# Reshaping a minibinder for a Streptomyces SUKH-4 immunity protein

The target is a SUKH-4 family immunity protein from Streptomyces.

Target sequence: MREGAVYALADGEEEINYSPIHRDVESLVYALTKFGALLQELQRDRRGVGERVDALRGEITEFDPLPFADEESPWNPVFEEVVDGIW

Starting binder sequence: QSLFEKYLKRLAKNFKFKFPKKKPEPKPKVKEYSHNDITITAYIEDDEDEDEDEKIYYVTLEFDFDGDTYYMNLAVIQ

Modelled complex:
């Protein structure tokens, strides 16, 4: 089944023209899984967090170019928070 | 608070996901990835009101994370 692109919906708006954040649901599930695995690793070892985040960004981008194509992507603040140790 | 709770709350905030309170209907699956003890599964909410002008489908994400299960909803625009 081909599914439409995944969007982050603004509060109270369902037809706002967003940039898509994932090409399909599979890409979203892939990214979420890899991110969760990274967070588990970081609970045990935070060495090189910046490099690990960069590597994960690359893996996600290789799978799907959309999540980091737009500077407004909700993934950007999430990754910054990981590097800053908030996660 | 566990890592899972922080993860899910921050995701919901950044991606506008919702935490459902209603029991989801049984659904055909979908997409699933696993890594170690993390499994994330997407279920497509098949809305028979797929009306003509604009198709917004809802997807339920199931997070199985270290033996605990959580759900969130998101919208997909086709």
């Amino acid at each position: 089944m081909r599914e439409g692109a995944v969007y982050a919906l603004a509060d109270g708006e369902e037809e706002i023209n967003y940039s898509p954040i994932h090409r399909d649901v599979e890409s979203l599930v892939y990214a979420l899984t890899k991110f969760g695995a990274l967070l588990q690793e970081l609970q045990r070892d935070r060495r090189g967090v910046g490099e690990r985040v960069d590597a994960l960004r690359g893996e996600i981008t290789e799978f799907d170019p959309l999540p980091f194509a737009d500077e407004e992507s909700p993934w950007n603040p999430v990754f910054e928070e990981v590097v800053d140790g908030i996660w | 608070q566990s890592l899972f709770e922080k993860y899910l709350k921050r995701l919901a905030k950044n991606f506008k996901f919702k935490f459902p309170k209603k029991k989801p209907e049984p659904k055909p699956k979908v997409k699933e990835y696993s890594h170690n003890d993390i499994t994330i599964t997407a279920y497509i909410e098949d809305d028979e009101d797929e009306d003509e002008d604009e198709k917004i489908y809802y997807v339920t994400l199931e997070f199985d994370f270290d033996g605990d299960t959580y759900y969130m909803n998101l919208a997909v625009i086709q």

All structures and changes in binding described here are computed predictions, not measurements.

## Helix 1 and the β-sheet

The first step, F63L in the binder, leaves predicted binding about as it is. The phenylalanine on strand 3 rests against target L32, which the smaller leucine only grazes. Binder L11 also loses L32, while helix 1 picks up contacts with target G36, E81 and V82. These shifts may offset one another. The starting design stays.

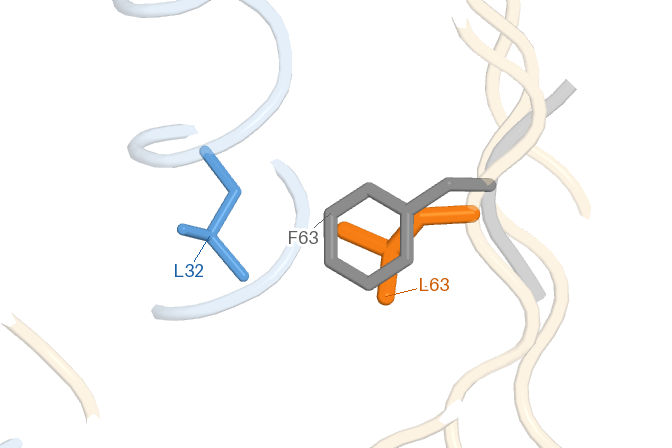
Binder F63L beside target L32, with the old side chain in gray, the new one in orange and target residues in blue. Only one of the repeated predictions is pictured each time, with dashes for its possible hydrogen bonds; only those that persist from model to model count as bonds in the text.

Next comes R10F/H35Y, a predicted regression from the best design so far. Binder R10, on helix 1, forms a salt bridge with target E81 and lies against W87, while binder H35, on strand 1, touches target A37. The new complex cannot be modelled reliably. Phenylalanine cannot keep the salt bridge, which is one plausible cost, but the two substitutions are not separated, and both are dropped.

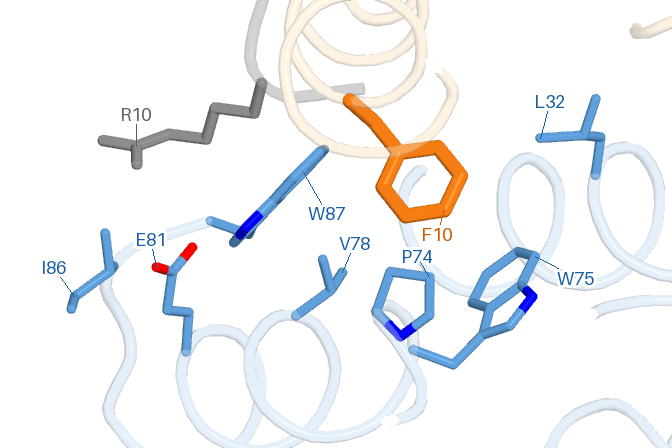
Binder R10F with target L32, P74, W75, V78, E81, I86 and W87.

Judged against the best design so far, Y33R makes no real difference to predicted binding. The strand 1 tyrosine hydrogen-bonds to target E26 and covers V29, Y30 and T33. Arginine makes a salt bridge to E26 instead, keeps V29 and Y30, and trades T33 for target F63. Its long aliphatic stem seems an adequate stand-in for the ring, but Y33 stays.

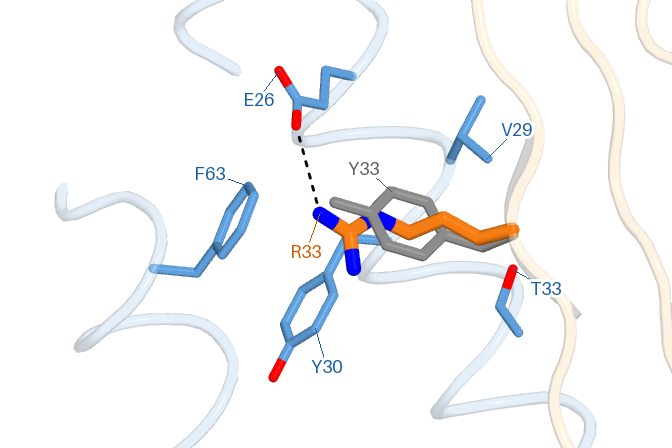
Binder Y33R with target E26, V29, Y30, T33 and F63.

With F15R/I77G built into the binder, the target is expected to find it a far looser partner. Binder F15, on helix 1, sits against target I21, P74 and W75. Binder I77, on strand 4, hydrogen-bonds backbone to backbone with target A5 and leans on target Y7. The variant has no dependable placement. A charge in a hydrophobic patch could do this, as could a flexible glycine in a paired strand. Neither is kept.

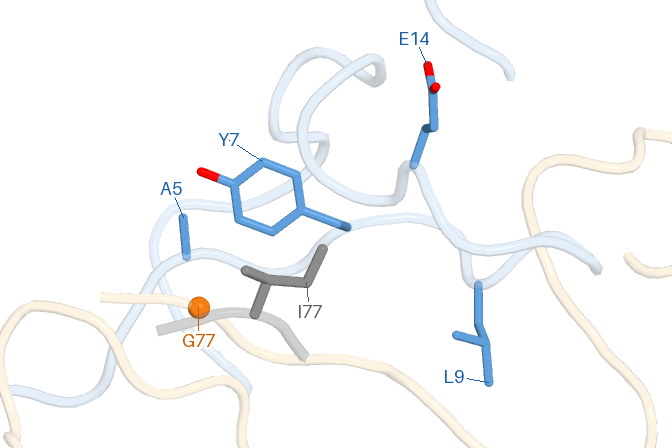
Binder I77G with target A5, Y7, L9 and E14.

## Around target V25, V78 and L32

Predicted binding goes down with V59L. The strand 3 valine meets target V25, and with leucine the binding mode becomes uncertain, so there are no new contacts to inspect. Valine is compact and β-branched, well suited to a strand, and the longer leucine may simply not fit here. The valine stays.

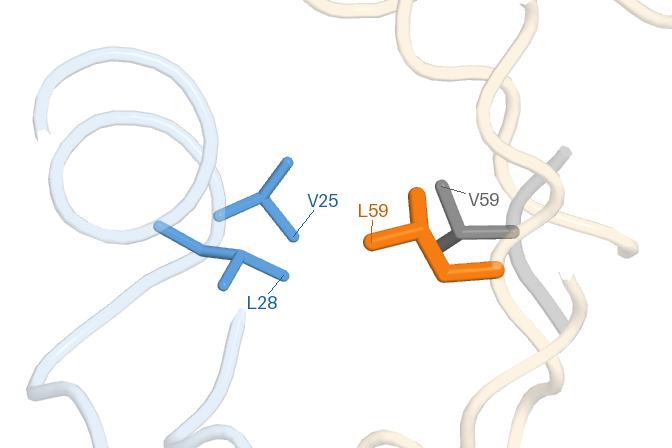
Binder V59L with target V25 and L28.

N14H leaves modelled binding essentially unchanged. The asparagine on helix 1 touches target V78. Histidine keeps that contact, extends to P77 and hydrogen-bonds to E81. Meanwhile binder R10 gives up its salt bridge to E81 for a hydrogen bond to the backbone of target I86. The gain at one position may be paid for at the other, and the substitution is not taken up at this step.

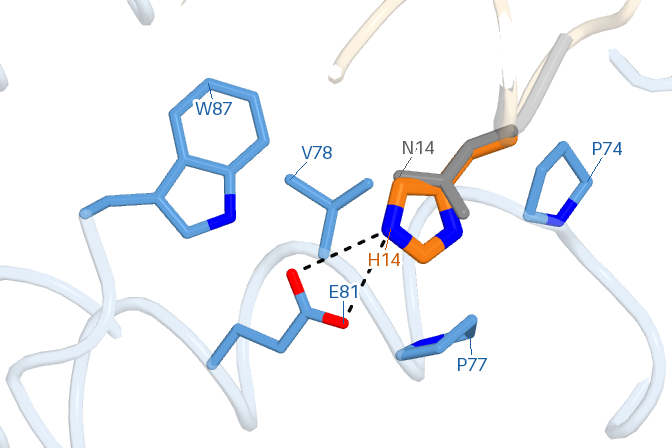
Binder N14H with target P74, P77, V78, E81 and W87.

The step to I40L is a large predicted setback. The isoleucine on strand 2 nestles against V29, L32 and T33 of the target helix, and its replacement leaves no trustworthy complex. Leucine has the same size and similar hydrophobicity, so shape is the likely issue: moving the branch outward could spoil both the fit and the strand. I40 is retained.

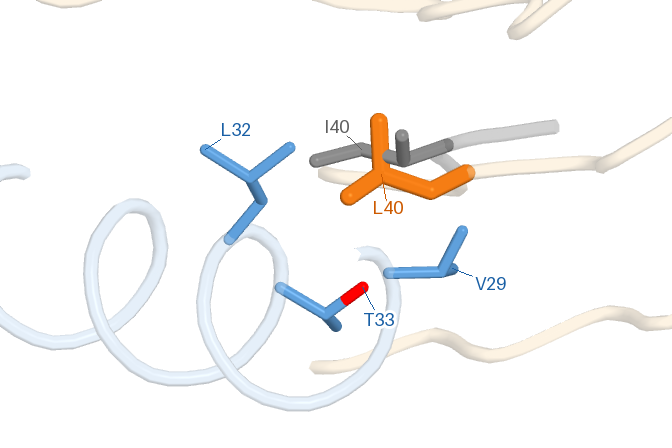
Binder I40L with target V29, L32 and T33.

## Helix 1 and the binder's C terminus

Against the best design so far, Y7R confers much stronger predicted binding. The binder's tyrosine, on helix 1, hydrogen-bonds to the backbone of target L32 and contacts F35, G36, L39 and W87. Arginine keeps L39 and W87, lets the others go, and reaches Q43 with a hydrogen bond. This edge of the site seems to suit a flexible chain with a nonpolar stem and a polar tip, and a positive charge may help against an acidic target. Farther off, binder K16 and K18 gain target A8 and D11, while binder D37 loses its hydrogen bond to target Q40. Y7R is carried forward.

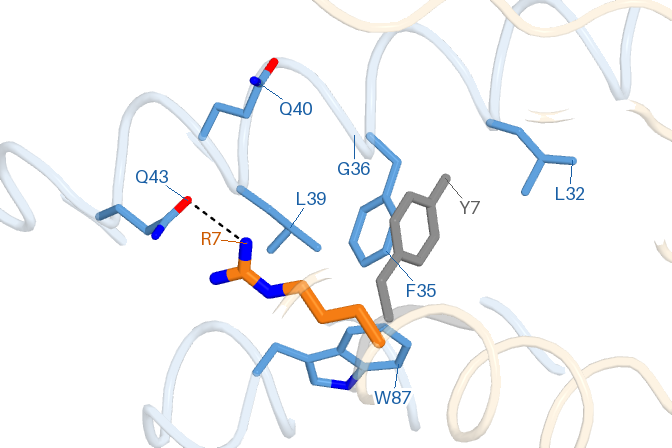
Binder Y7R with target L32, F35, G36, L39, Q40, Q43 and W87.

Given R7S/Y57E, the target is predicted to hold the binder far more loosely. Serine is too short to span target L39, Q43 and W87 as arginine does. On strand 3, glutamate replaces a tyrosine that lies against target R2, and although the charges look complementary, no credible complex emerges. Either substitution could be responsible, and both are discarded.

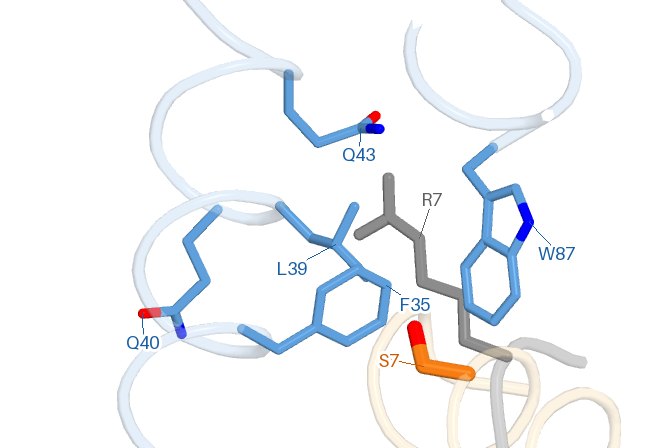
Binder R7S with target F35, L39, Q40, Q43 and W87.

Computed binding falls sharply with F65I/Q78I. Binder F65, on strand 3, only brushes target Q40, and isoleucine there makes no lasting contact. The C-terminal Q78 skims target R2, E3 and G4, whereas its replacement settles against R2. Binder K18 also loses target D11. These modest changes hardly explain so large a drop; F65 may be supporting the binder's own fold. The pair is rejected.

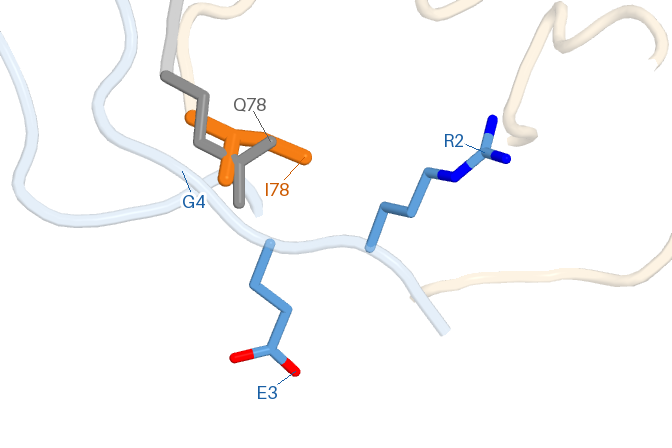
Binder Q78I with target R2, E3 and G4.

## Strand 1 and the far end of helix 1

Y33F/I44S greatly weakens predicted binding. Phenylalanine lacks the hydroxyl that binder Y33 offers to target E26, and serine removes most of the strand 2 side chain that touches target M1. The model cannot place this variant with any assurance, and this step alone does not tell us which loss matters. Neither substitution goes forward.

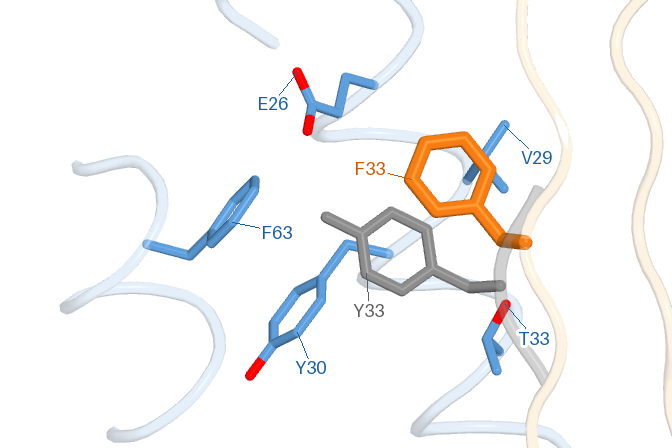
Binder Y33F with target E26, V29, Y30, T33 and F63.

N14H/A75K is a predicted improvement on the best design so far. Histidine again adds target P77 and a hydrogen bond to E81 to the existing V78 contact, this time with no loss recorded at binder R10. On strand 4, lysine touches target L9 just as alanine does, and binder N36 and D37 gain hydrogen bonds to target Q40. N14H alone was neutral, but that was before Y7R, so we cannot hand the credit to either substitution. Both join Y7R.

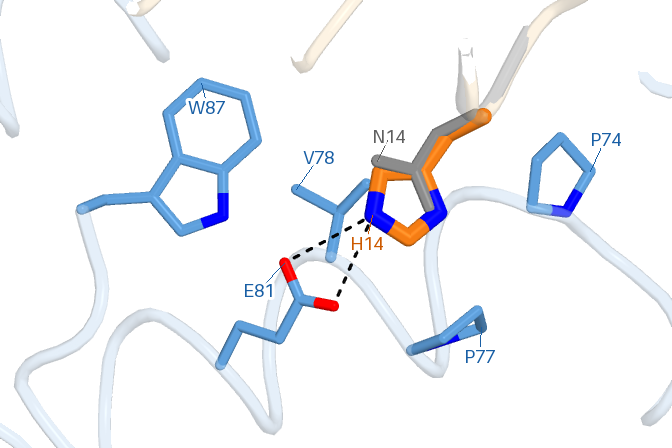
Binder N14H with target P74, P77, V78, E81 and W87.

Measured against that design in the model, Y33F on its own confers no appreciable change in predicted binding. The ring still covers target E26, V29, Y30 and T33, although the hydrogen bond to E26 is gone and some binder contacts with target Q40 and Q43 slip. Together with Y33R, this suggests that covering the helix matters more than the hydroxyl. It also points to I44S as the likelier cause of the earlier drop, though the background differs. Tyrosine stays.

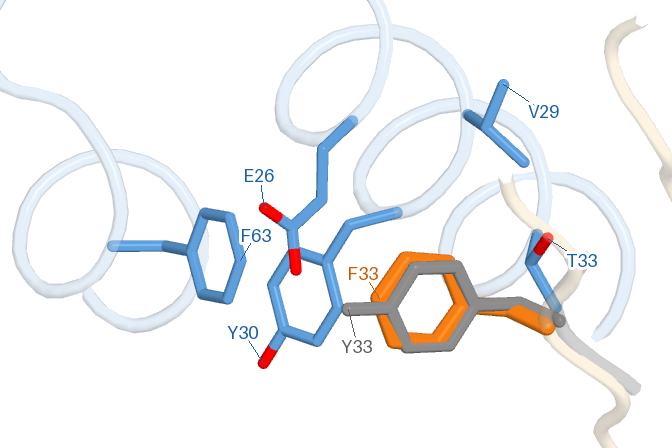
Binder Y33F with target E26, V29, Y30, T33 and F63.

If F15A/K18L is introduced, the binder is expected to become a much weaker partner. Alanine cannot fill the space that binder F15 occupies against target I21, P74 and W75, and leucine cannot keep the salt bridge from the binder's loop residue K18 to target D11. The docking becomes unreliable, and the pair is dropped. Both replacements of F15 have now fared badly, but each came with a second substitution.

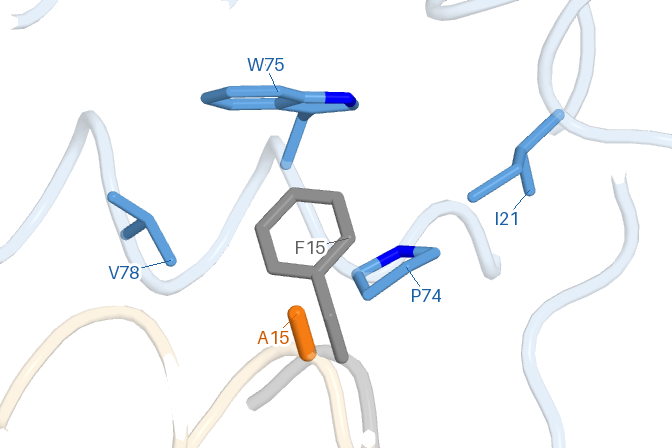
Binder F15A with target I21, P74, W75 and V78.

## The C terminus and the neighbouring strands

With Q78L, predicted binding stays put. Leucine rests on target G4 as glutamine does, while contacts fade between binder R7 and target Q43 and between binder K75 and target L9. A hydrophobic C-terminal residue is evidently tolerated, which hints that F65I mattered more than Q78I in their joint step. Q78L is not kept.

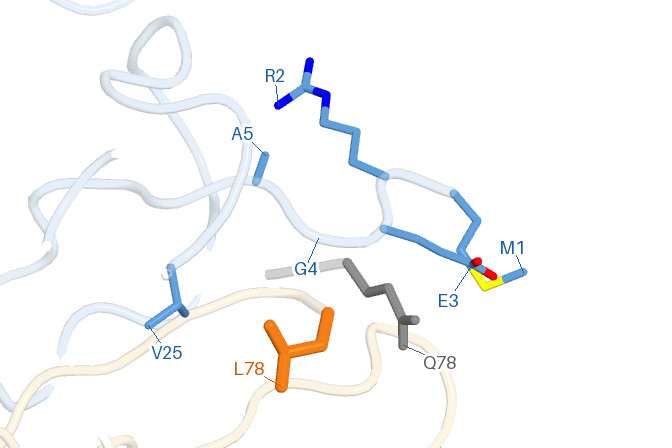
Binder Q78L with target M1, R2, E3, G4, A5 and V25.

K18Y/L61W weakens modelled binding severely. Tyrosine forfeits the salt bridge to target D11 and finds no stable contact in its place. On strand 3, binder L61 lies just within reach of target L28, V29 and L32, whereas tryptophan presses against L32 and G36. Binder F17 loses target L28, and binder V59 loses target V25, as though the bulky ring were wedging the surfaces apart, despite some new contacts elsewhere. The lost charge pair could also contribute. Neither substitution survives.

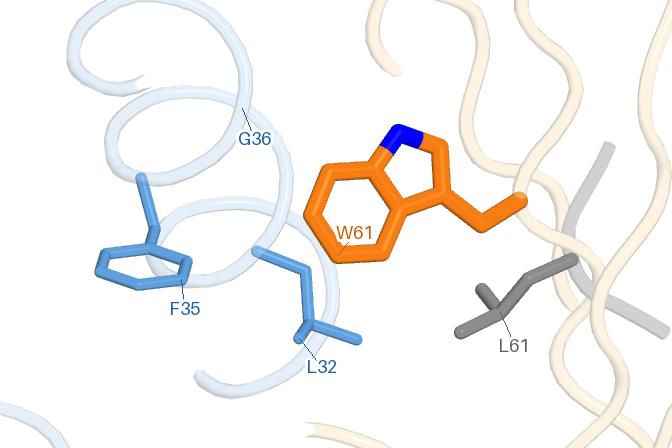
Binder L61W, with the old binder laid onto the new pose, beside target L32, F35 and G36.

H35Q/Q78N comes out ahead of the best design so far in predicted binding. Glutamine on strand 1 keeps the contact with target A37 and adds a hydrogen bond to K34. Next door, binder N36 bonds to the backbone of target A37, while N36 and D37 give up their bonds to target Q40. The shorter N78 only skirts target R2, E3 and G4, and binder F17 gains target L32. The new polar contacts around position 35 are a tempting explanation, but neither substitution is tested alone. Both are kept.

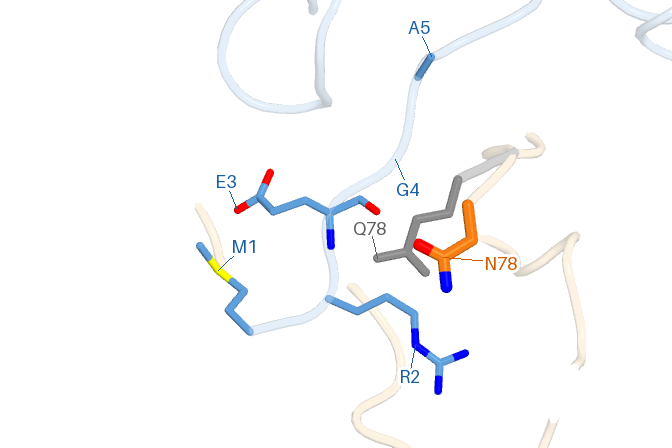
Binder Q78N with target M1, R2, E3, G4 and A5.

## What the target wants

The best design overall carries Y7R/N14H/H35Q/A75K/Q78N. It is predicted to bind far better than the starting design, with a confidently modelled interface.

Final binder sequence: QSLFEKRLKRLAKHFKFKFPKKKPEPKPKVKEYSQNDITITAYIEDDEDEDEDEKIYYVTLEFDFDGDTYYMNLKVIN

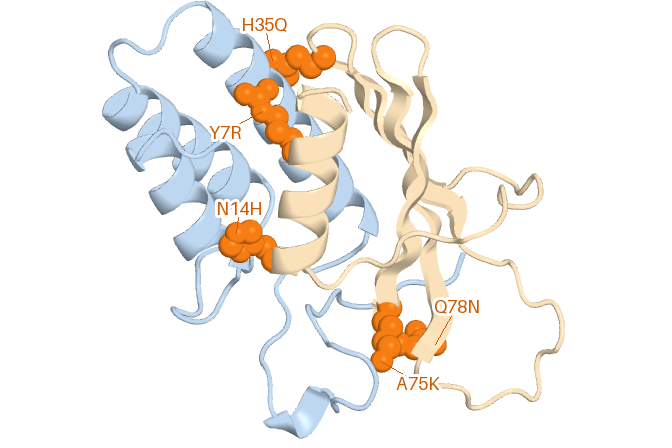
The whole final complex, with the target in pale blue, the binder in pale orange and side chains that differ from the start as orange spheres.

The predictions favor a closely fitted hydrophobic centre. Binder I40 against target V29, L32 and T33, and binder V59 against target V25, are best left β-branched, since leucine alone does harm at either. Binder F15 against target I21, P74 and W75 is probably best kept aromatic, and the backbone pairing of binder I77 with target A5 looks worth preserving, though both inferences rest on paired substitutions.

Around that centre, the predictions favor long polar or basic side chains. The clearest case is binder R7, reaching across target L39 and W87 to Q43. With less certainty, they support binder R10 and H14 at target E81, binder K18 at target D11, and binder Q35 at target K34. Binder position 33 accepts tyrosine, phenylalanine or arginine across the target helix, position 63 accepts leucine, and position 78 appears permissive.

The changes to avoid, as far as the predictions go, are reshaping the snug aliphatic residues, forcing a large ring into binder position 61, and removing the basic residues that pair with target acids. Trimming binder I44 or F65 also looks risky, even though neither makes much contact with the target.